Designing a minibinder against ribosome-binding factor A

The target is ribosome-binding factor A, a bacterial protein that helps the small ribosomal subunit mature.

Target sequence: MPRRERVAEAIKKEVSLIIHDELKDPRIGFVTITRVELSPDLRNAKIYYSVLGKEESHKKTKLVLDSALGYVRSLVAQRLNMRFATELMFHEDRSTEYSVHIEEIINEIKEQHGDK

Starting binder, a helical protein of 94 residues: SDLERDLERFLARLSPENRREARDVADALFARLDREEDREIVLEQLRAAYAQLGPDSTPAEMRRRIRELRADGDQEEAARFLESLVDLAETLAQ

The site spans the target helix bearing K13 and H20, the loop and strand around F30 and T32, a stretch near K54, and the C-terminal helix from Y98 to H113. Every structure here is a prediction, and every outcome is computed rather than measured. Mutations are always in the binder, and each mutant is compared with the parent, the best design so far.

1. Q: Binder Q52, in helix 3, grazes target I28, G29 and F30. What does Q52E do? A: Predicted affinity is much lower. E52 makes no lasting contact with the target. So little contact is lost that it hardly explains the drop, though a charge beside this nonpolar loop may be costly to shield from water.

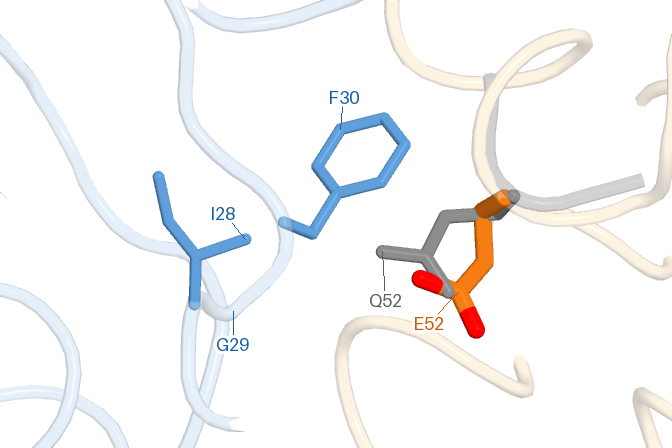
Q52E beside target I28, G29 and F30, with the old side chain gray, the new one orange and target residues blue. Dashes in these pictures mark polar contacts in a single prediction; the text follows the consensus of the predictions, so the two can differ.

2. Q: D6, in helix 1, forms a salt bridge with target K13, and R47, in helix 3, rests against target H20. How do D6V and R47Y fare together? A: Computed binding is about level, so the parent stays. V6 touches K13 without the charge pairing, while Y47 lies against target L17 and H20. New packing may offset the lost bridge.

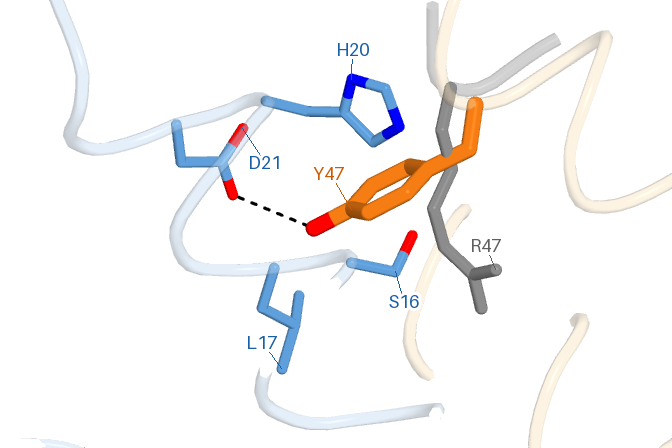
R47Y with target S16, L17, H20 and D21.

3. Q: E40, in helix 3, sits near the like charge of target E9, and Q52 brushes the target's F30 loop. What follows from E40Q with Q52N? A: The modelled interaction gets weaker. Q40 has no stable partner, and the shorter N52 only skims F30. Removing a repulsion is not enough here, and either mutation could carry the cost.

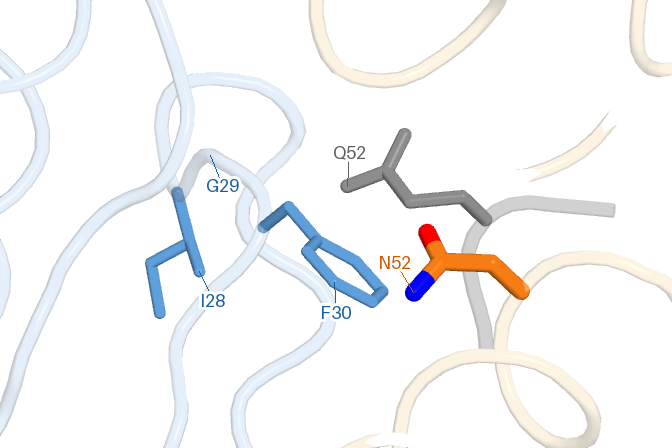
Q52N with target I28, G29 and F30.

4. Q: L88, in helix 5, packs against target I106 and I109. What is the effect of L88D? A: The predicted effect is strongly negative. D88 leaves both isoleucines and pairs with target K110, which loses its bridge to binder D87. The mutant probably gives up hydrophobic burial merely to trade one salt bridge for another.

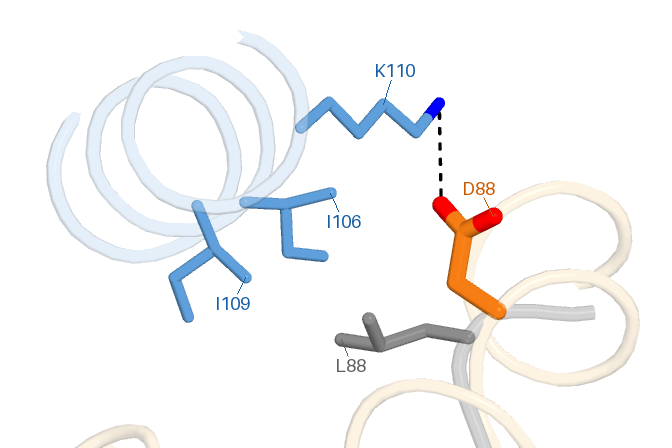
L88D with target I106, I109 and K110.

5. Q: Loop residue D74 touches target E56 and has a backbone hydrogen bond with target S57. What happens with D74S? A: Computed binding goes down. S74 instead lies against target K54, bonding backbone to backbone. The reason is unclear, since mutant 2 loses the S57 bond with no net penalty.

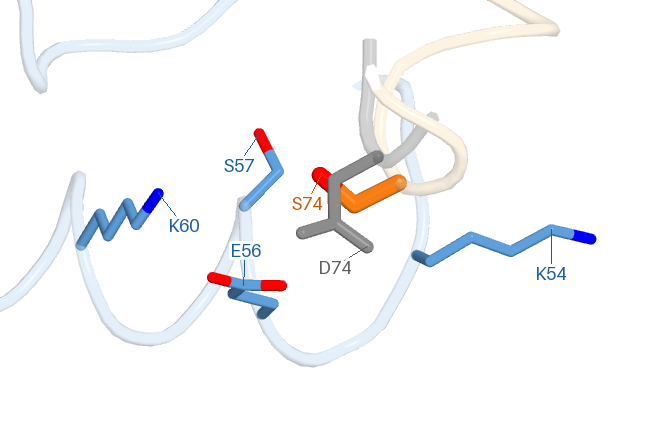
D74S with target K54, E56, S57 and K60.

6. Q: A51, in helix 3, contacts target H20, and E77, in helix 5, hydrogen-bonds to the backbone of target G53. How does A51Q with E77N compare? A: Predicted affinity falls sharply. Q51 bonds to the H20 backbone, but N77 trades G53 for target L52. Binder A78 also leaves target F30, and binder D74 nears the like charge of target E56, so a shift in the fit may outweigh the new bond.

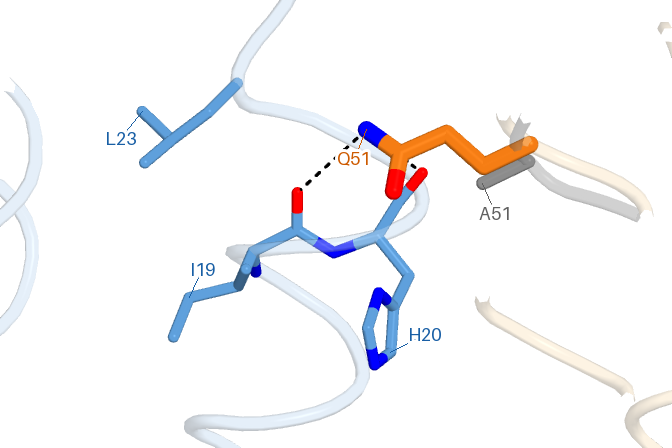
A51Q with target I19, H20 and L23.

7. Q: Loop residue D72 has no regular contact with the target. What does D72W bring? A: The modelled interaction gets weaker. W72 reaches target P26, but binder R13 stops packing on target D21, and binder D6 approaches the like charge of target E9. The bulky ring may nudge the binder out of its earlier fit.

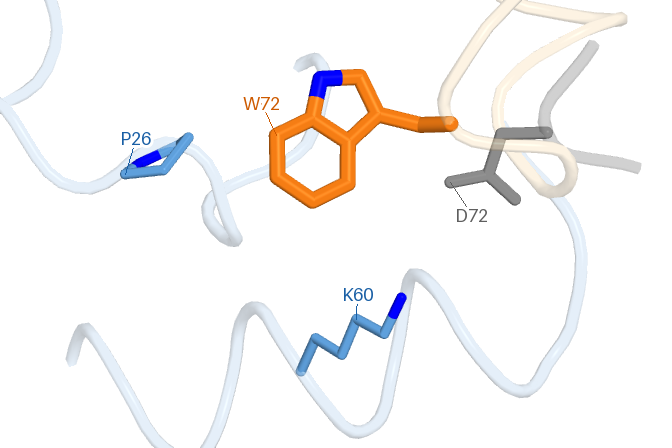
D72W with target P26 and K60.

8. Q: D6 pairs with target K13, and L92, near the end of helix 5, leans on target H113. What comes of D6F with L92Y? A: The predicted effect is heavily negative. The complex has no reliable pose, so there are no new contacts to interpret and neither aromatic ring can be singled out.

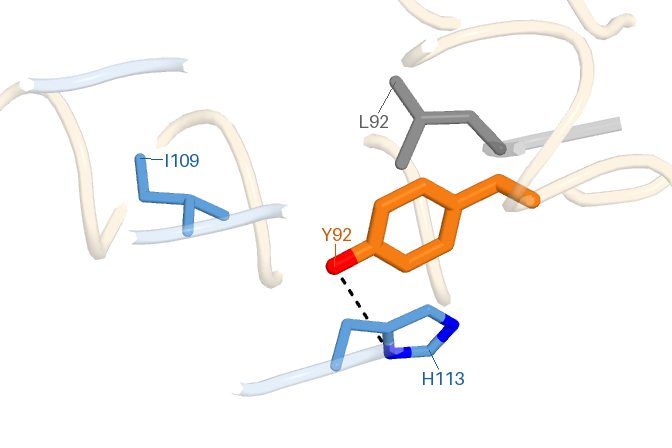
L92Y with target I109 and H113.

9. Q: In helix 5, L82 contacts target F30 and L92 contacts target H113. What about L82I with L92D? A: Computed binding goes far down, again without a trustworthy pose. Replacing L92 is common to this mutant and the previous one, which suggests that leucine matters there, but each carries a second mutation.

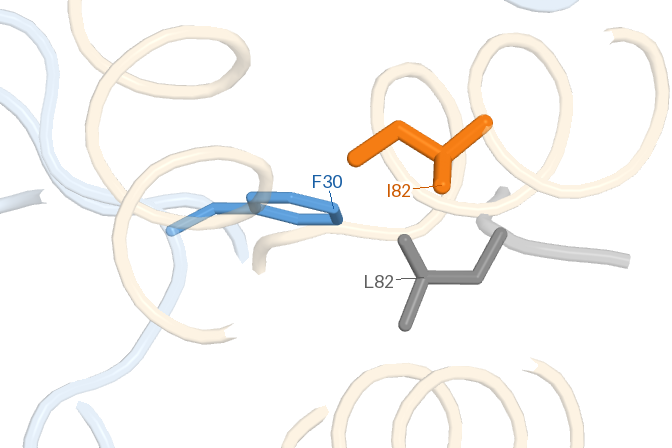
L82I, laid onto the earlier design's pose, with target F30.

10. Q: E40 lies close to target E9. What does E40Q do on its own? A: Predicted affinity is lower. Q40 loses the repulsion but finds no partner, and the contacts do not explain the decline. This mutation could account for the result of mutant 3, leaving the role of Q52N uncertain.

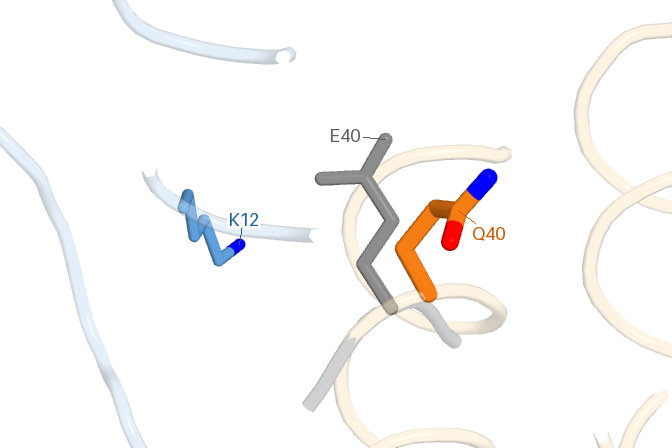
E40Q with target K12.

11. Q: Loop residue L33 packs against target I105, and E40 remains near target E9. What is the result of L33Y with E40W? A: The modelled interaction gets stronger, and this mutant becomes the parent. Y33 only brushes target H101, I102 and I105, while W40 settles against target K12 and K13. A broad ring suits the long hydrocarbon stems of lysines and may supply packing that glutamine could not, although the two mutations are not separated.

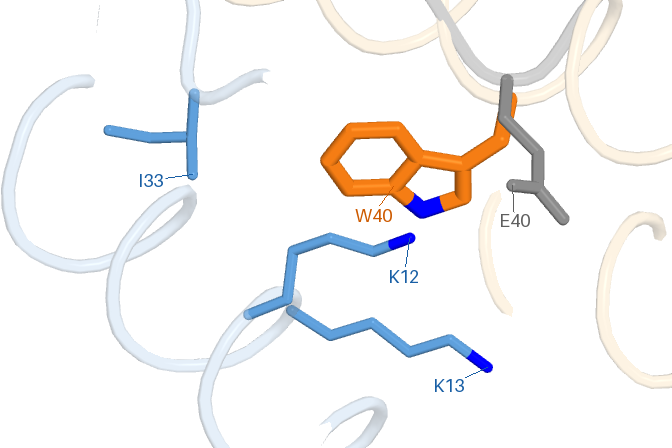
E40W with target K12, K13 and I33.

12. Q: In helix 1, D6 bridges to target K13, while R13 bridges to target D21 and E22 and touches target L17. How do D6N and R13K perform? A: The predicted effect is negative. N6 loses steady contact, and K13 of the binder only packs on D21. The missing salt bridges are a likely cause, since asparagine is uncharged and lysine lacks arginine's broad bonding group.

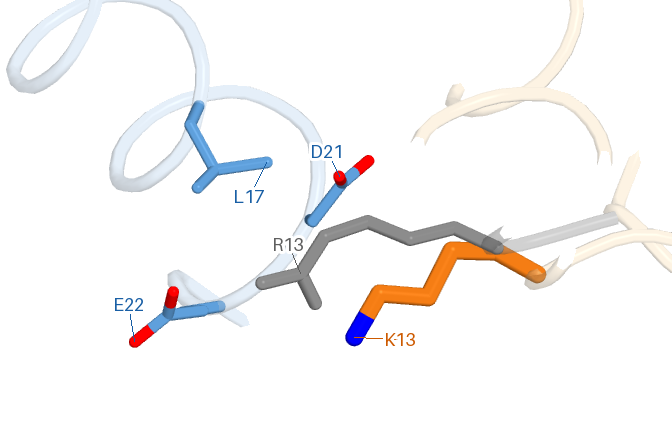
R13K with target L17, D21 and E22.

13. Q: A49, in helix 3, lightly touches target F30, and L88 lies on target I106, I109 and K110. What happens with A49W and L88F? A: Computed binding goes down steeply. W49 still only grazes F30, and F88 keeps just I109. The rings may fit poorly in spaces suited to smaller side chains, though their shares of the loss are unknown.

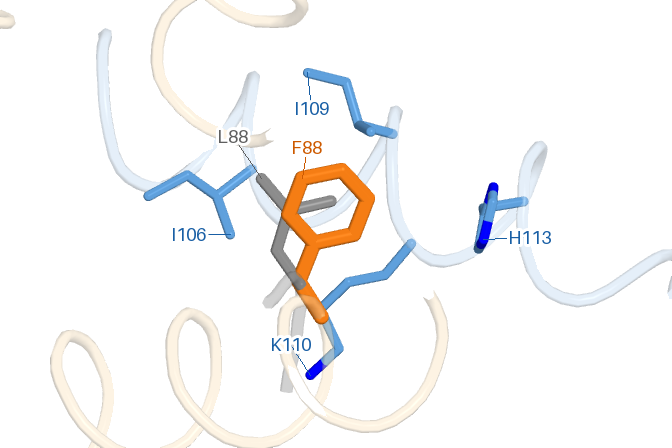
L88F with target I106, I109, K110 and H113.

14. Q: In helix 3, V42 packs against target I102, while E44 hydrogen-bonds to target S16 and touches target T32. What do V42E and E44L do? A: Predicted affinity is far lower, and no dependable pose emerges. Placing a charge against isoleucine and removing a hydrogen-bonding group could each contribute.

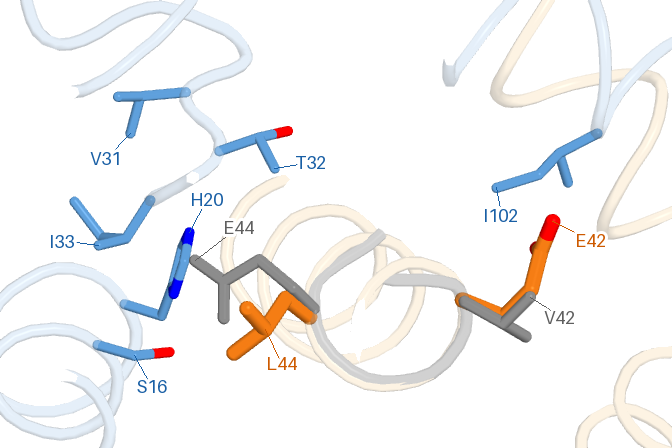
E44L and V42E, laid onto the earlier design's pose, with target S16, H20, V31, T32, I33 and I102.

15. Q: E44 bonds to target S16, and L82 rests on target F30. How does E44D with L82I turn out? A: Computed binding goes up, giving a new parent. D44 keeps S16 and adds hydrogen bonds to target H20 and the backbone of target I33, while I82 stays on F30. The shorter acid appears to fit this polar spot better, though it is not tested alone. L82I is tolerated here, which points toward L92D as the problem in mutant 9.

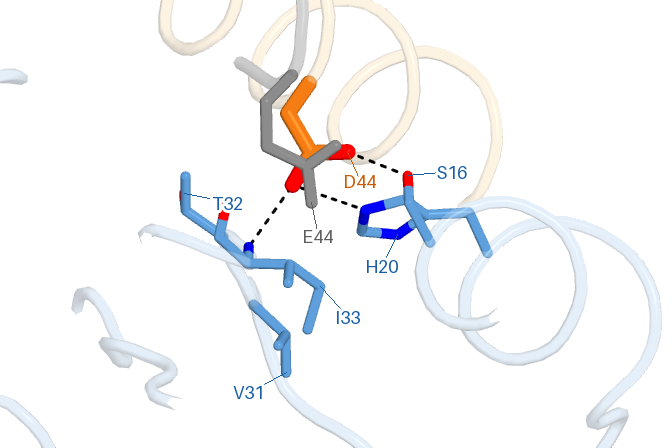
E44D with target S16, H20, V31, T32 and I33.

16. Q: W40 covers target K12, K13 and S16, while D74 meets target K54, E56 and S57. What follows from W40V with D74S? A: The modelled interaction gets much weaker. V40 scarcely reaches K12, whereas S74 keeps the backbone bond with K54. Losing the ring's packing is a plausible cause, but D74S also carries a penalty by itself in mutant 5.

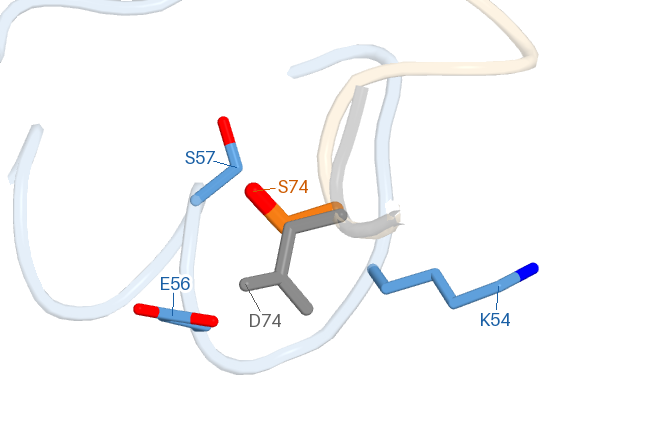
D74S with target K54, E56 and S57.

17. Q: S84, in helix 5, touches target I106. What does S84K change? A: The predicted effect is positive, and the mutant becomes the parent. K84 packs on both I106 and target E103. Its longer chain probably covers more of the target helix, and its charge may suit the nearby glutamate, although no salt bridge appears.

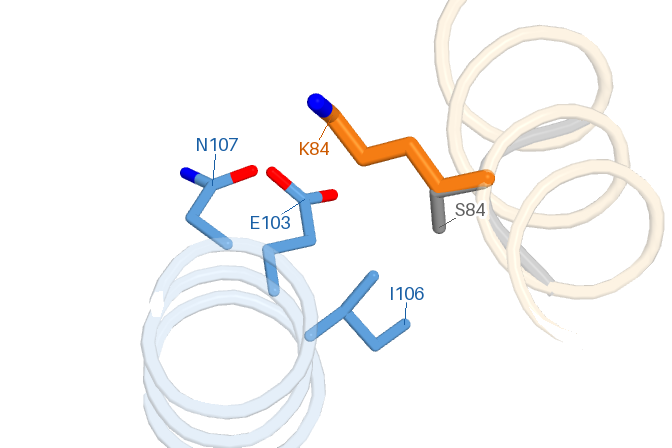
S84K with target E103, I106 and N107.

18. Q: D74 contacts target K54 and E56, and L88 packs against target I106 and I109. What is the outcome of D74Y with L88T? A: Predicted affinity is lower. Y74 gains target S57 and a hydrogen bond to target K60, but T88 only skims the isoleucines. Thinner hydrophobic packing may outweigh the loop's new contacts, in keeping with the other replacements of L88.

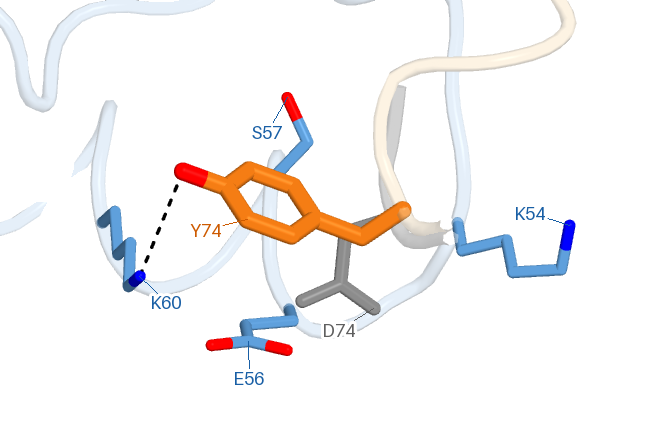
D74Y with target K54, E56, S57 and K60.

19. Q: W40 lies on target K12, K13 and S16 and bonds to the backbone of target I33. Q45, also in helix 3, touches target F30 and bonds to target T32. How do W40V and Q45L fare? A: Computed binding goes down a long way. V40 again hardly touches K12, and L45 gains target I102 but cannot make the side-chain bond to T32. Both mutants containing W40V show large losses, which implicates the missing tryptophan without isolating it.

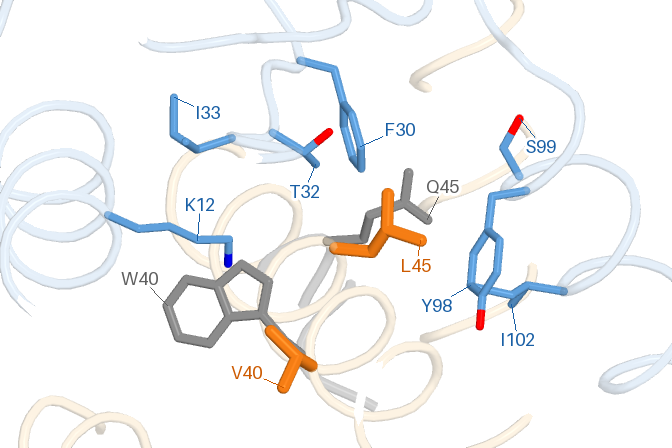
Q45L and W40V with target K12, F30, T32, I33, Y98, S99 and I102.

The best design overall is mutant 17, which carries L33Y, E40W, E44D, L82I and S84K. Its predicted affinity is far higher than that of the starting binder, and its interface is modelled with confidence.

Final sequence: SDLERDLERFLARLSPENRREARDVADALFARYDREEDRWIVLDQLRAAYAQLGPDSTPAEMRRRIRELRADGDQEEAARFIEKLVDLAETLAQ

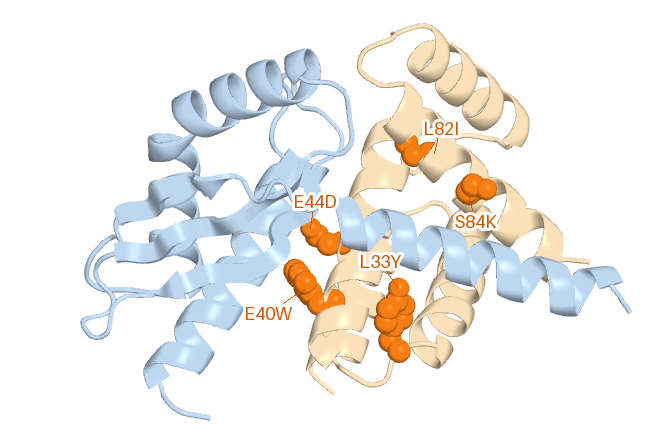
The final complex, with the target pale blue, the binder pale orange and side chains that differ from the start as orange spheres.

The predictions favor hydrophobic cover for target F30 and for target I102, I105, I106 and I109. Binder A48, A78, F81 and I82 surround the phenylalanine, while binder L29, V42, F81, L85 and L88 line the isoleucines. Leucine looks best among the residues tried at 88, and a long lysine is preferred to serine at 84. Binder Y33 adds a hydrogen bond to target H101.

On the polar side, the predictions favor tryptophan at binder position 40, against target K12 and K13, and a short acid at 44, bonding to target S16, H20 and the I33 backbone. Both arrive with a second mutation, so their individual credit is an inference. The predictions also favor keeping binder Q45 by target T32, D74 in the loop, and the charge pairs from binder D6 and R13 to target K13 and D21.

The changes to avoid, by these predictions, are acids at binder positions 52 and 88, glutamine at 40, tryptophan at 72 and serine at 74. Paired mutations also argue against valine at 40, a charge at 42, leucine at 44 and replacing L92. A new contact seems to help only when the packing and bonds around it largely survive.